Q: The target is PTS sugar transporter subunit IIA from Lactobacillales.

Target sequence: MNLKQAFIENDSIRLGLSADTWQEAVQLAVQPLIDSGAVTSAYYDAIIASTEKYGPYYVLMPGMAMPHAEEGRGVTRNAFALVTLTKAVTFSAGKEVSFLLTLAATDPSIHTTVAIP

Starting nanobody, numbered sequentially along the chain: QVQLQESGGGLVQPGGSLRLSCAASGLTFDILMMGWFRQAPGKEREFVAMIVDVIGYTDYADSVKGRFTISRDNGKNTVYLQMDSLKPEDTAVYYCAALGLELDGPVLSGVEFSWGQGTQVTVSS

A: All structures and effects on binding here are computed, not measured.

Q: What do Leu32Phe in the nanobody's CDR1 and Val52Ser in CDR2 do?

A: Predicted binding is weaker. Phe32 keeps the target's Leu3 and Phe7, trading its Leu101 for Leu82. Val52 rests on the target's Phe99, a contact the small, polar serine gives up, which may be the cost. The starting design stays.

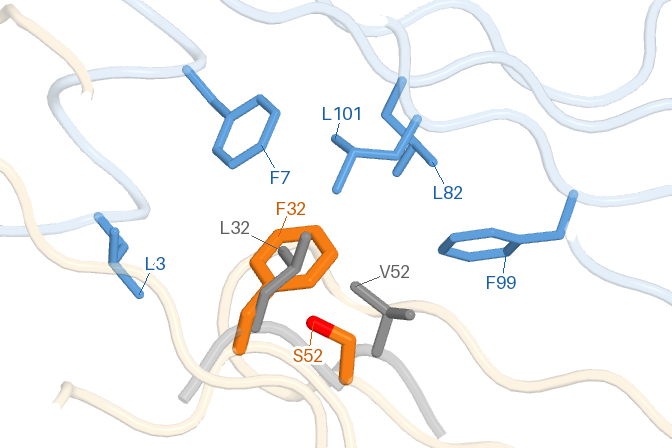
Leu32Phe and Val52Ser near target Leu3, Phe7 and Phe99, with old side chains gray, new ones orange and target residues blue. Only one of the repeated predictions is pictured each time, with dashes for its possible hydrogen bonds; the text counts only contacts that most of the models share.

Q: What about Asp59Arg in CDR2 with Leu101Arg in CDR3?

A: The pair is expected to hurt. The model cannot place this mutant reliably. Asp59 normally hydrogen-bonds to target Ser98, and the nanobody's Leu101 lies against target Leu3 and Phe80, greasy neighbours that probably suit a charge poorly.

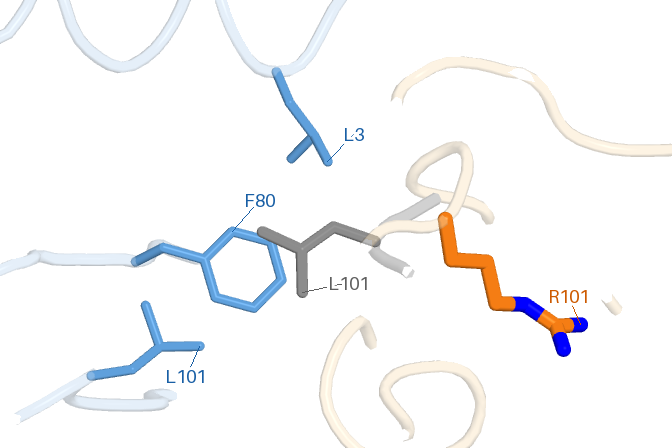
Leu101Arg beside target Leu3, Phe80 and Leu101.

Q: And Pro106Thr with Phe113Met, both in CDR3?

A: Computed binding goes up. Pro106 touches only the target's Met1, whereas threonine lies along its Gln5, Ala6 and Glu9 and hydrogen-bonds to Glu9, which proline's side chain cannot do. Position 113 moves from target Met61 to Ile116. Either mutation could be responsible, and both carry forward in the best design so far.

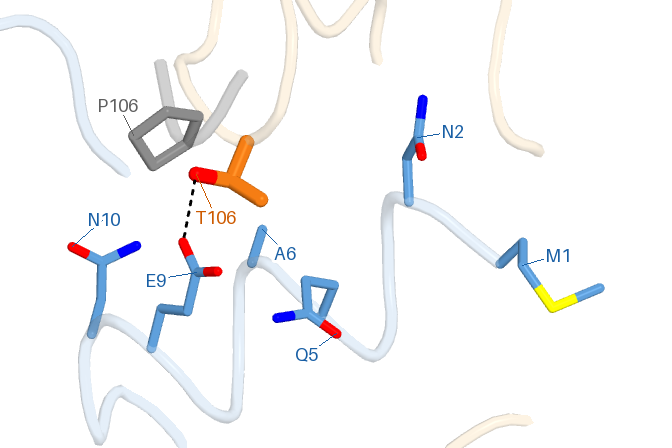
Pro106Thr with target Met1, Gln5, Ala6 and Glu9.

Q: How do Leu99Tyr and Leu103Ile in CDR3 fare?

A: This mutant is a poorer predicted binder. Tyrosine adds the target's Leu60 and Met64 to the existing Met66 contact, but Ile103 loses the target's Asn2 and Phe80, keeping only Leu3. Isoleucine branches nearer the backbone and may lack the reach.

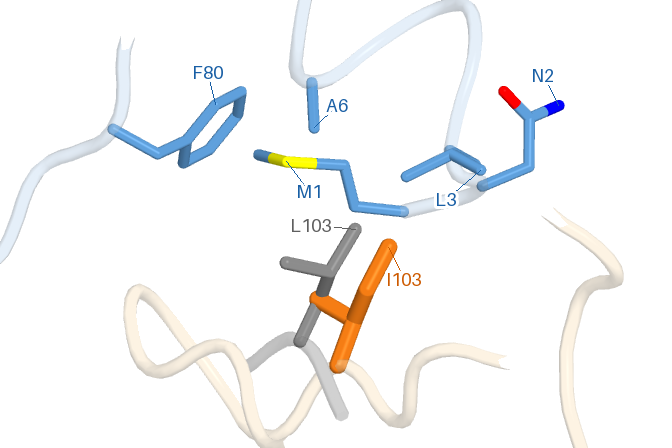
Leu103Ile near target Asn2, Leu3 and Phe80.

Q: What happens with Asp30His in CDR1 and Gly110Leu in CDR3?

A: Predicted binding is much weaker. No trustworthy pose emerges, so the cause is unclear. Asp30 ordinarily sits against target Leu3, while Gly110 only grazes target Ile110. Leucine might crowd that spot or restrict the loop.

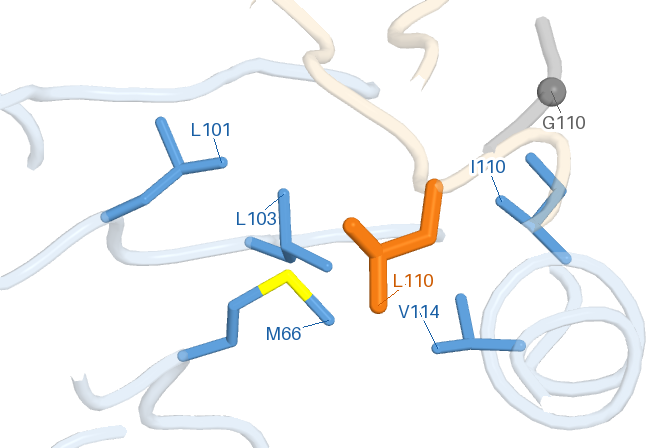
Gly110Leu laid onto the earlier design's pose, near target Leu103, Ile110 and Val114.

Q: Suppose Leu32Phe is paired with Tyr57Arg in CDR2?

A: That is predicted to strengthen binding. Phe32 retains leucine's contacts with target Leu3, Phe7, Leu82 and Leu101 and adds Met64 and Phe99, so the ring seems to fill this hydrophobic patch more fully. Like tyrosine, Arg57 hydrogen-bonds to target Ser98 and lies on Phe99. Both mutations join the best design so far, hinting that Val52Ser was the earlier liability.

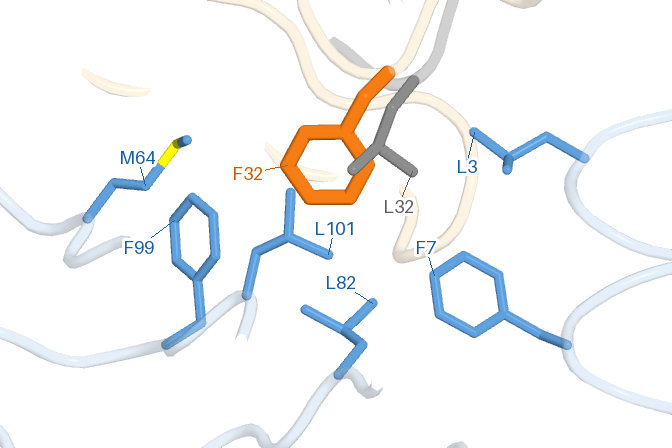
Leu32Phe among target Leu3, Phe7, Met64, Leu82, Phe99 and Leu101.

Q: What does Val111Leu in CDR3 do alone?

A: Computed binding goes down sharply. Leucine still meets the target's Leu103 and Val114, but loses valine's contact with its His111 and the backbone hydrogen bond to its Ile110. The longer side chain may push the loop away, and the nanobody's Phe32 and Met50 also lose target Met64.

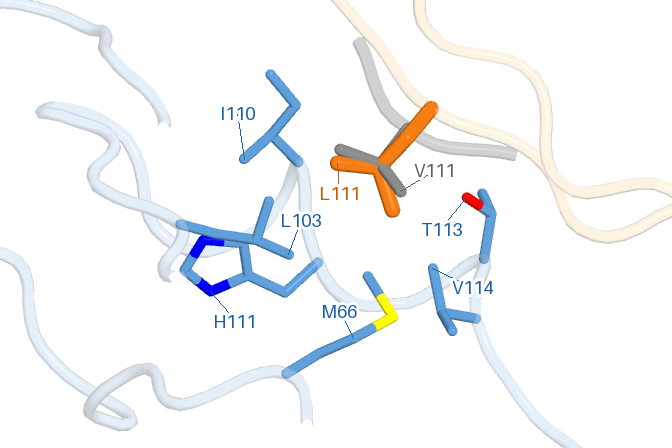
Val111Leu with target Leu103, Ile110, His111 and Val114.

Q: And Ile31Val in CDR1 with Val54Tyr in CDR2?

A: They are expected to hurt considerably. Position 31 loses only a faint touch on target Leu3. Val54 nestles against target Leu3 and Phe7, whereas tyrosine swaps Phe7 for Lys4, perhaps because the ring is too bulky. The nanobody's Met50 and Ile55 shed contacts too.

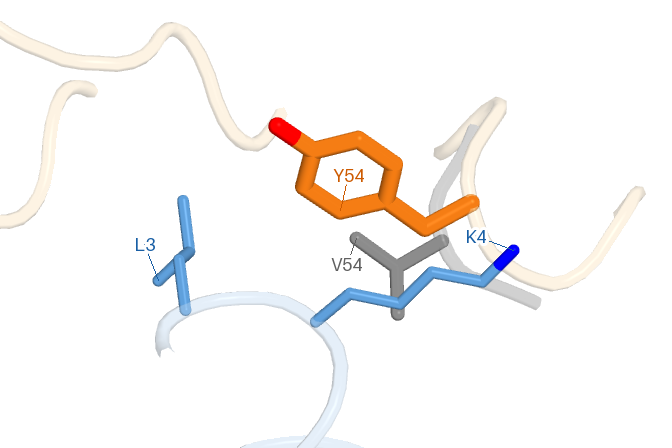
Val54Tyr near target Leu3 and Lys4, with the old binder laid onto the new pose.

Q: How about Val54Leu with Gly110Arg?

A: Predicted binding is weaker. Leu54 holds the target's Phe7 but exchanges Leu3 for Lys4, and Arg110, like glycine, only brushes the target's Ile110. The nanobody's Phe32 and Met50 lose target Met64, so extra bulk may be unsettling the surrounding fit.

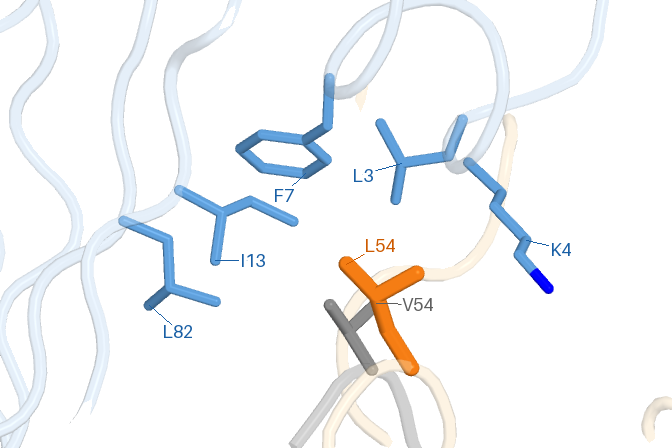
Val54Leu beside target Leu3, Lys4 and Phe7.

Q: What comes of Phe32Glu with Gly110Asn?

A: The result is a far poorer predicted binder. It docks differently, with Asn110 just skimming target Thr113. Glu32 makes no lasting contact in place of phenylalanine's broad packing, probably because a carboxylate is costly to bury among hydrophobic residues.

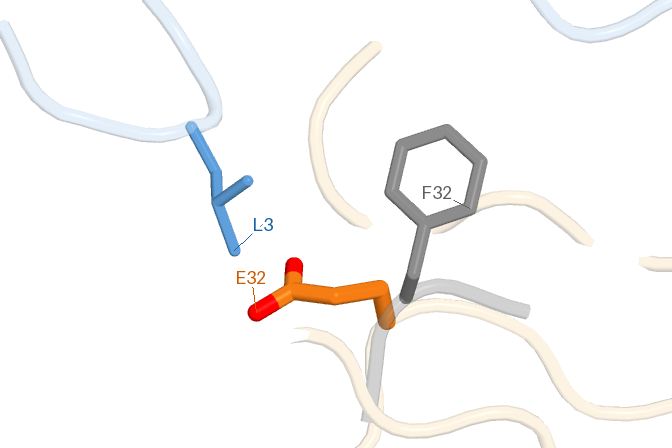
Phe32Glu near target Leu3, with the old binder laid onto the new pose.

Q: And Phe32Leu with Ser109Lys in CDR3?

A: Computed binding goes down steeply. Leu32 keeps the target's Leu3, Phe7 and Leu101 but no longer reaches Met64, Leu82 or Phe99. Ser109 lightly touches target Asn78 and Ile110, and lysine only the latter, so position 32 looks the likelier cause.

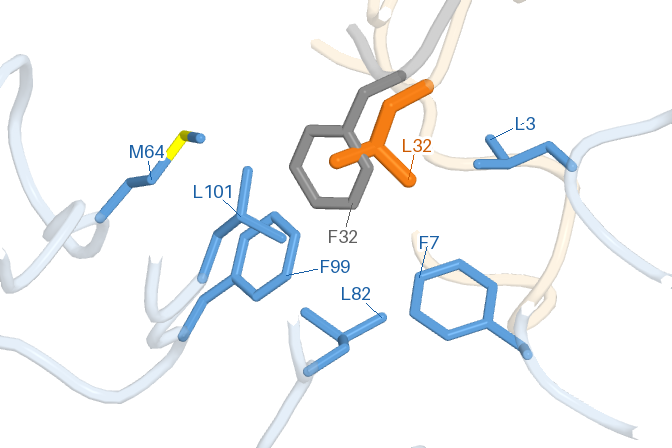
Phe32Leu with target Leu3, Phe7, Met64, Leu82, Phe99 and Leu101.

Q: What about Phe32Leu by itself?

A: It is predicted to weaken binding greatly. The same contacts with target Met64, Leu82 and Phe99 disappear. This isolates the value of Phe32: leucine is hydrophobic too, but apparently too small to span the patch.

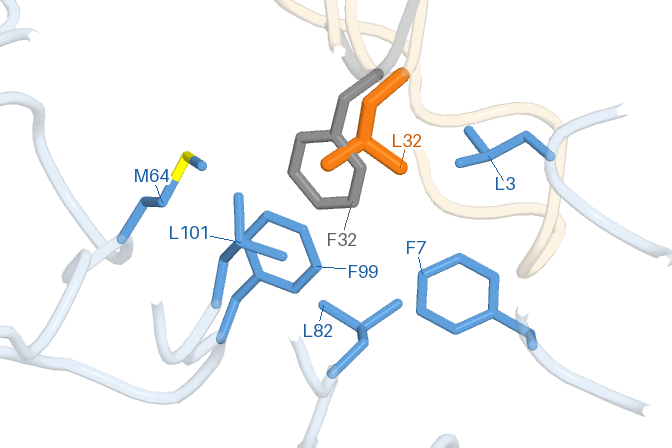
Phe32Leu alone, among target Leu3, Phe7, Met64, Leu82, Phe99 and Leu101.

Q: What is the effect of Glu102Lys in CDR3?

A: It is expected to help. Neither glutamate nor lysine touches the target consistently, so contacts don't explain the gain. Reversing the charge might alter longer-range electrostatics or the loop's shape. Lys102 becomes part of the best design so far.

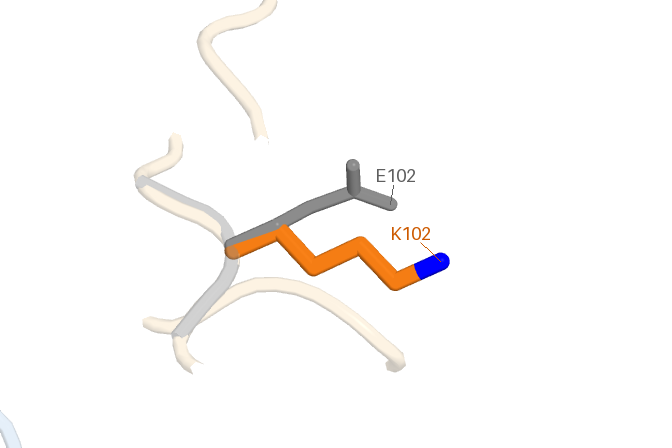
Glu102Lys, with no target residue close enough to be drawn.

Q: How does Met50Ile in CDR2 fare with Ser109Ile?

A: Predicted binding is weaker. Met50 spans the target's Met61, Met64 and Phe99, and the shorter, stiffer isoleucine misses Met64, a plausible cost. Ile109 offers only a glancing contact with target Ile110.

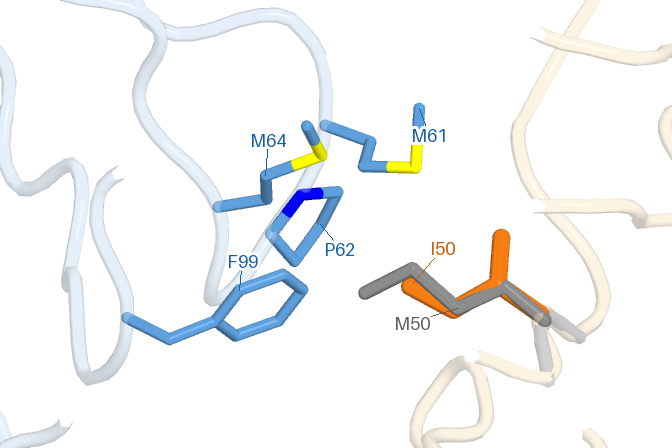
Met50Ile near target Met61, Met64 and Phe99.

Q: And Thr106Ala with Glu112Phe in CDR3?

A: Computed binding goes down by a wide margin. In the best design so far, Thr106 rests on target Ala6 and Glu9 and hydrogen-bonds to Asn10 through both backbone and side chain. Alanine keeps the backbone bond but otherwise meets just target Met1, so the missing hydroxyl may matter. Phe112, like glutamate, stays marginal, grazing target Thr113 and Val114.

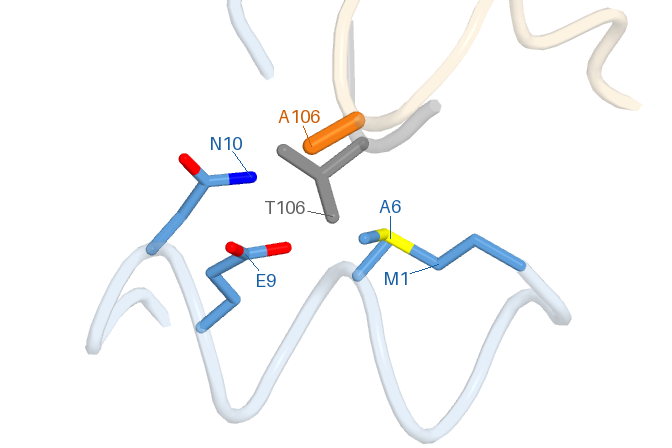
Thr106Ala with target Met1, Ala6, Glu9 and Asn10.

Q: What do Leu101Met and Leu108Ile in CDR3 do?

A: They make a much poorer predicted binder. Met101 adds target Phe7 to leucine's contacts, but the pose shifts. Ile108 keeps target Phe80 while losing Ala79 and the backbone hydrogen bond to Asn78. Branching close to the backbone may disturb that pairing, though neither mutation is tested alone.

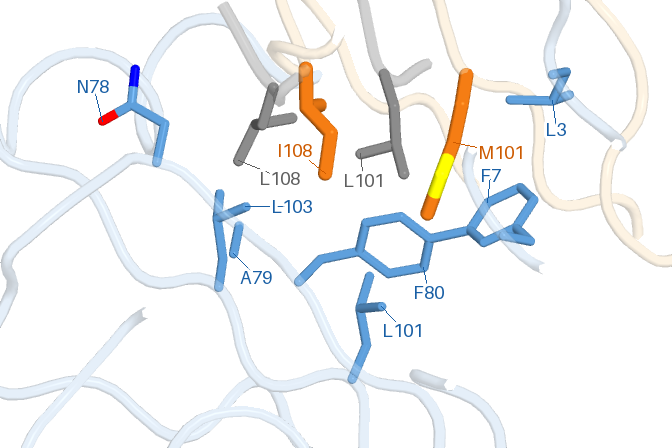
Leu108Ile and Leu101Met near target Phe7, Asn78, Ala79 and Phe80.

Q: What about Val54Lys?

A: Predicted binding is far weaker. The model finds no dependable pose. Valine's partners are the target's Leu3 and Phe7, and a long, charged side chain probably fits them badly, especially with the target's Lys4 nearby.

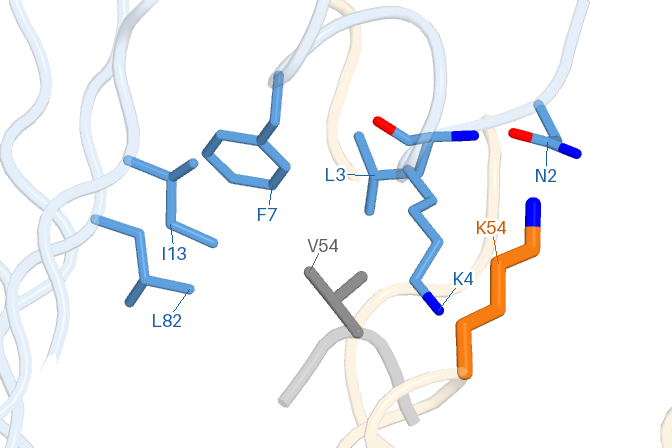
Val54Lys laid onto the earlier design's pose, near target Leu3, Lys4 and Phe7.

Q: Which design is best overall?

A: The one carrying Leu32Phe, Tyr57Arg, Glu102Lys, Pro106Thr and Phe113Met. Its predicted binding is much stronger than the starting nanobody's, and its interface is modelled with confidence.

Its sequence: QVQLQESGGGLVQPGGSLRLSCAASGLTFDIFMMGWFRQAPGKEREFVAMIVDVIGRTDYADSVKGRFTISRDNGKNTVYLQMDSLKPEDTAVYYCAALGLKLDGTVLSGVEMSWGQGTQVTVSS

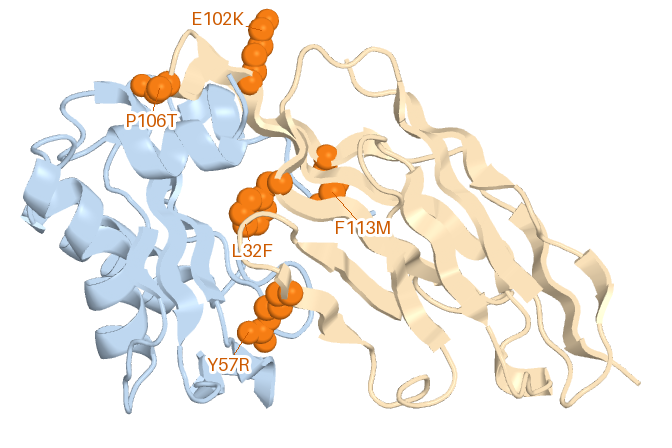
The final complex, target pale blue and binder pale orange, with side chains that differ from the start as orange spheres.

Q: What does this target want from a binder?

A: The predictions favor closely fitted hydrophobic side chains. The clearest case is the nanobody's Phe32, whose ring spans target Leu3, Phe7, Met64, Leu82, Phe99 and Leu101. Around it, they favor compact valines at nanobody positions 52 and 54 and a flexible methionine at 50, with Arg57 bonding to target Ser98.

In CDR3, they favor leucines at 101, 103 and 108 against target Phe80, a small hydrogen-bonding threonine at 106 by target Glu9 and Asn10, and valine at 111. Backbone hydrogen bonds from the nanobody's Leu108 and Val111 appear worth preserving, and Lys102 is preferred without a steady contact.

They disfavor charges at nanobody positions 32, 54 and probably 101, shrinking Phe32, and enlarging Val54 or Val111. Every mutant that replaces Gly110 or puts isoleucine at 50, 103 or 108 is also a poorer predicted binder, though each carries a second mutation, so those warnings are less certain.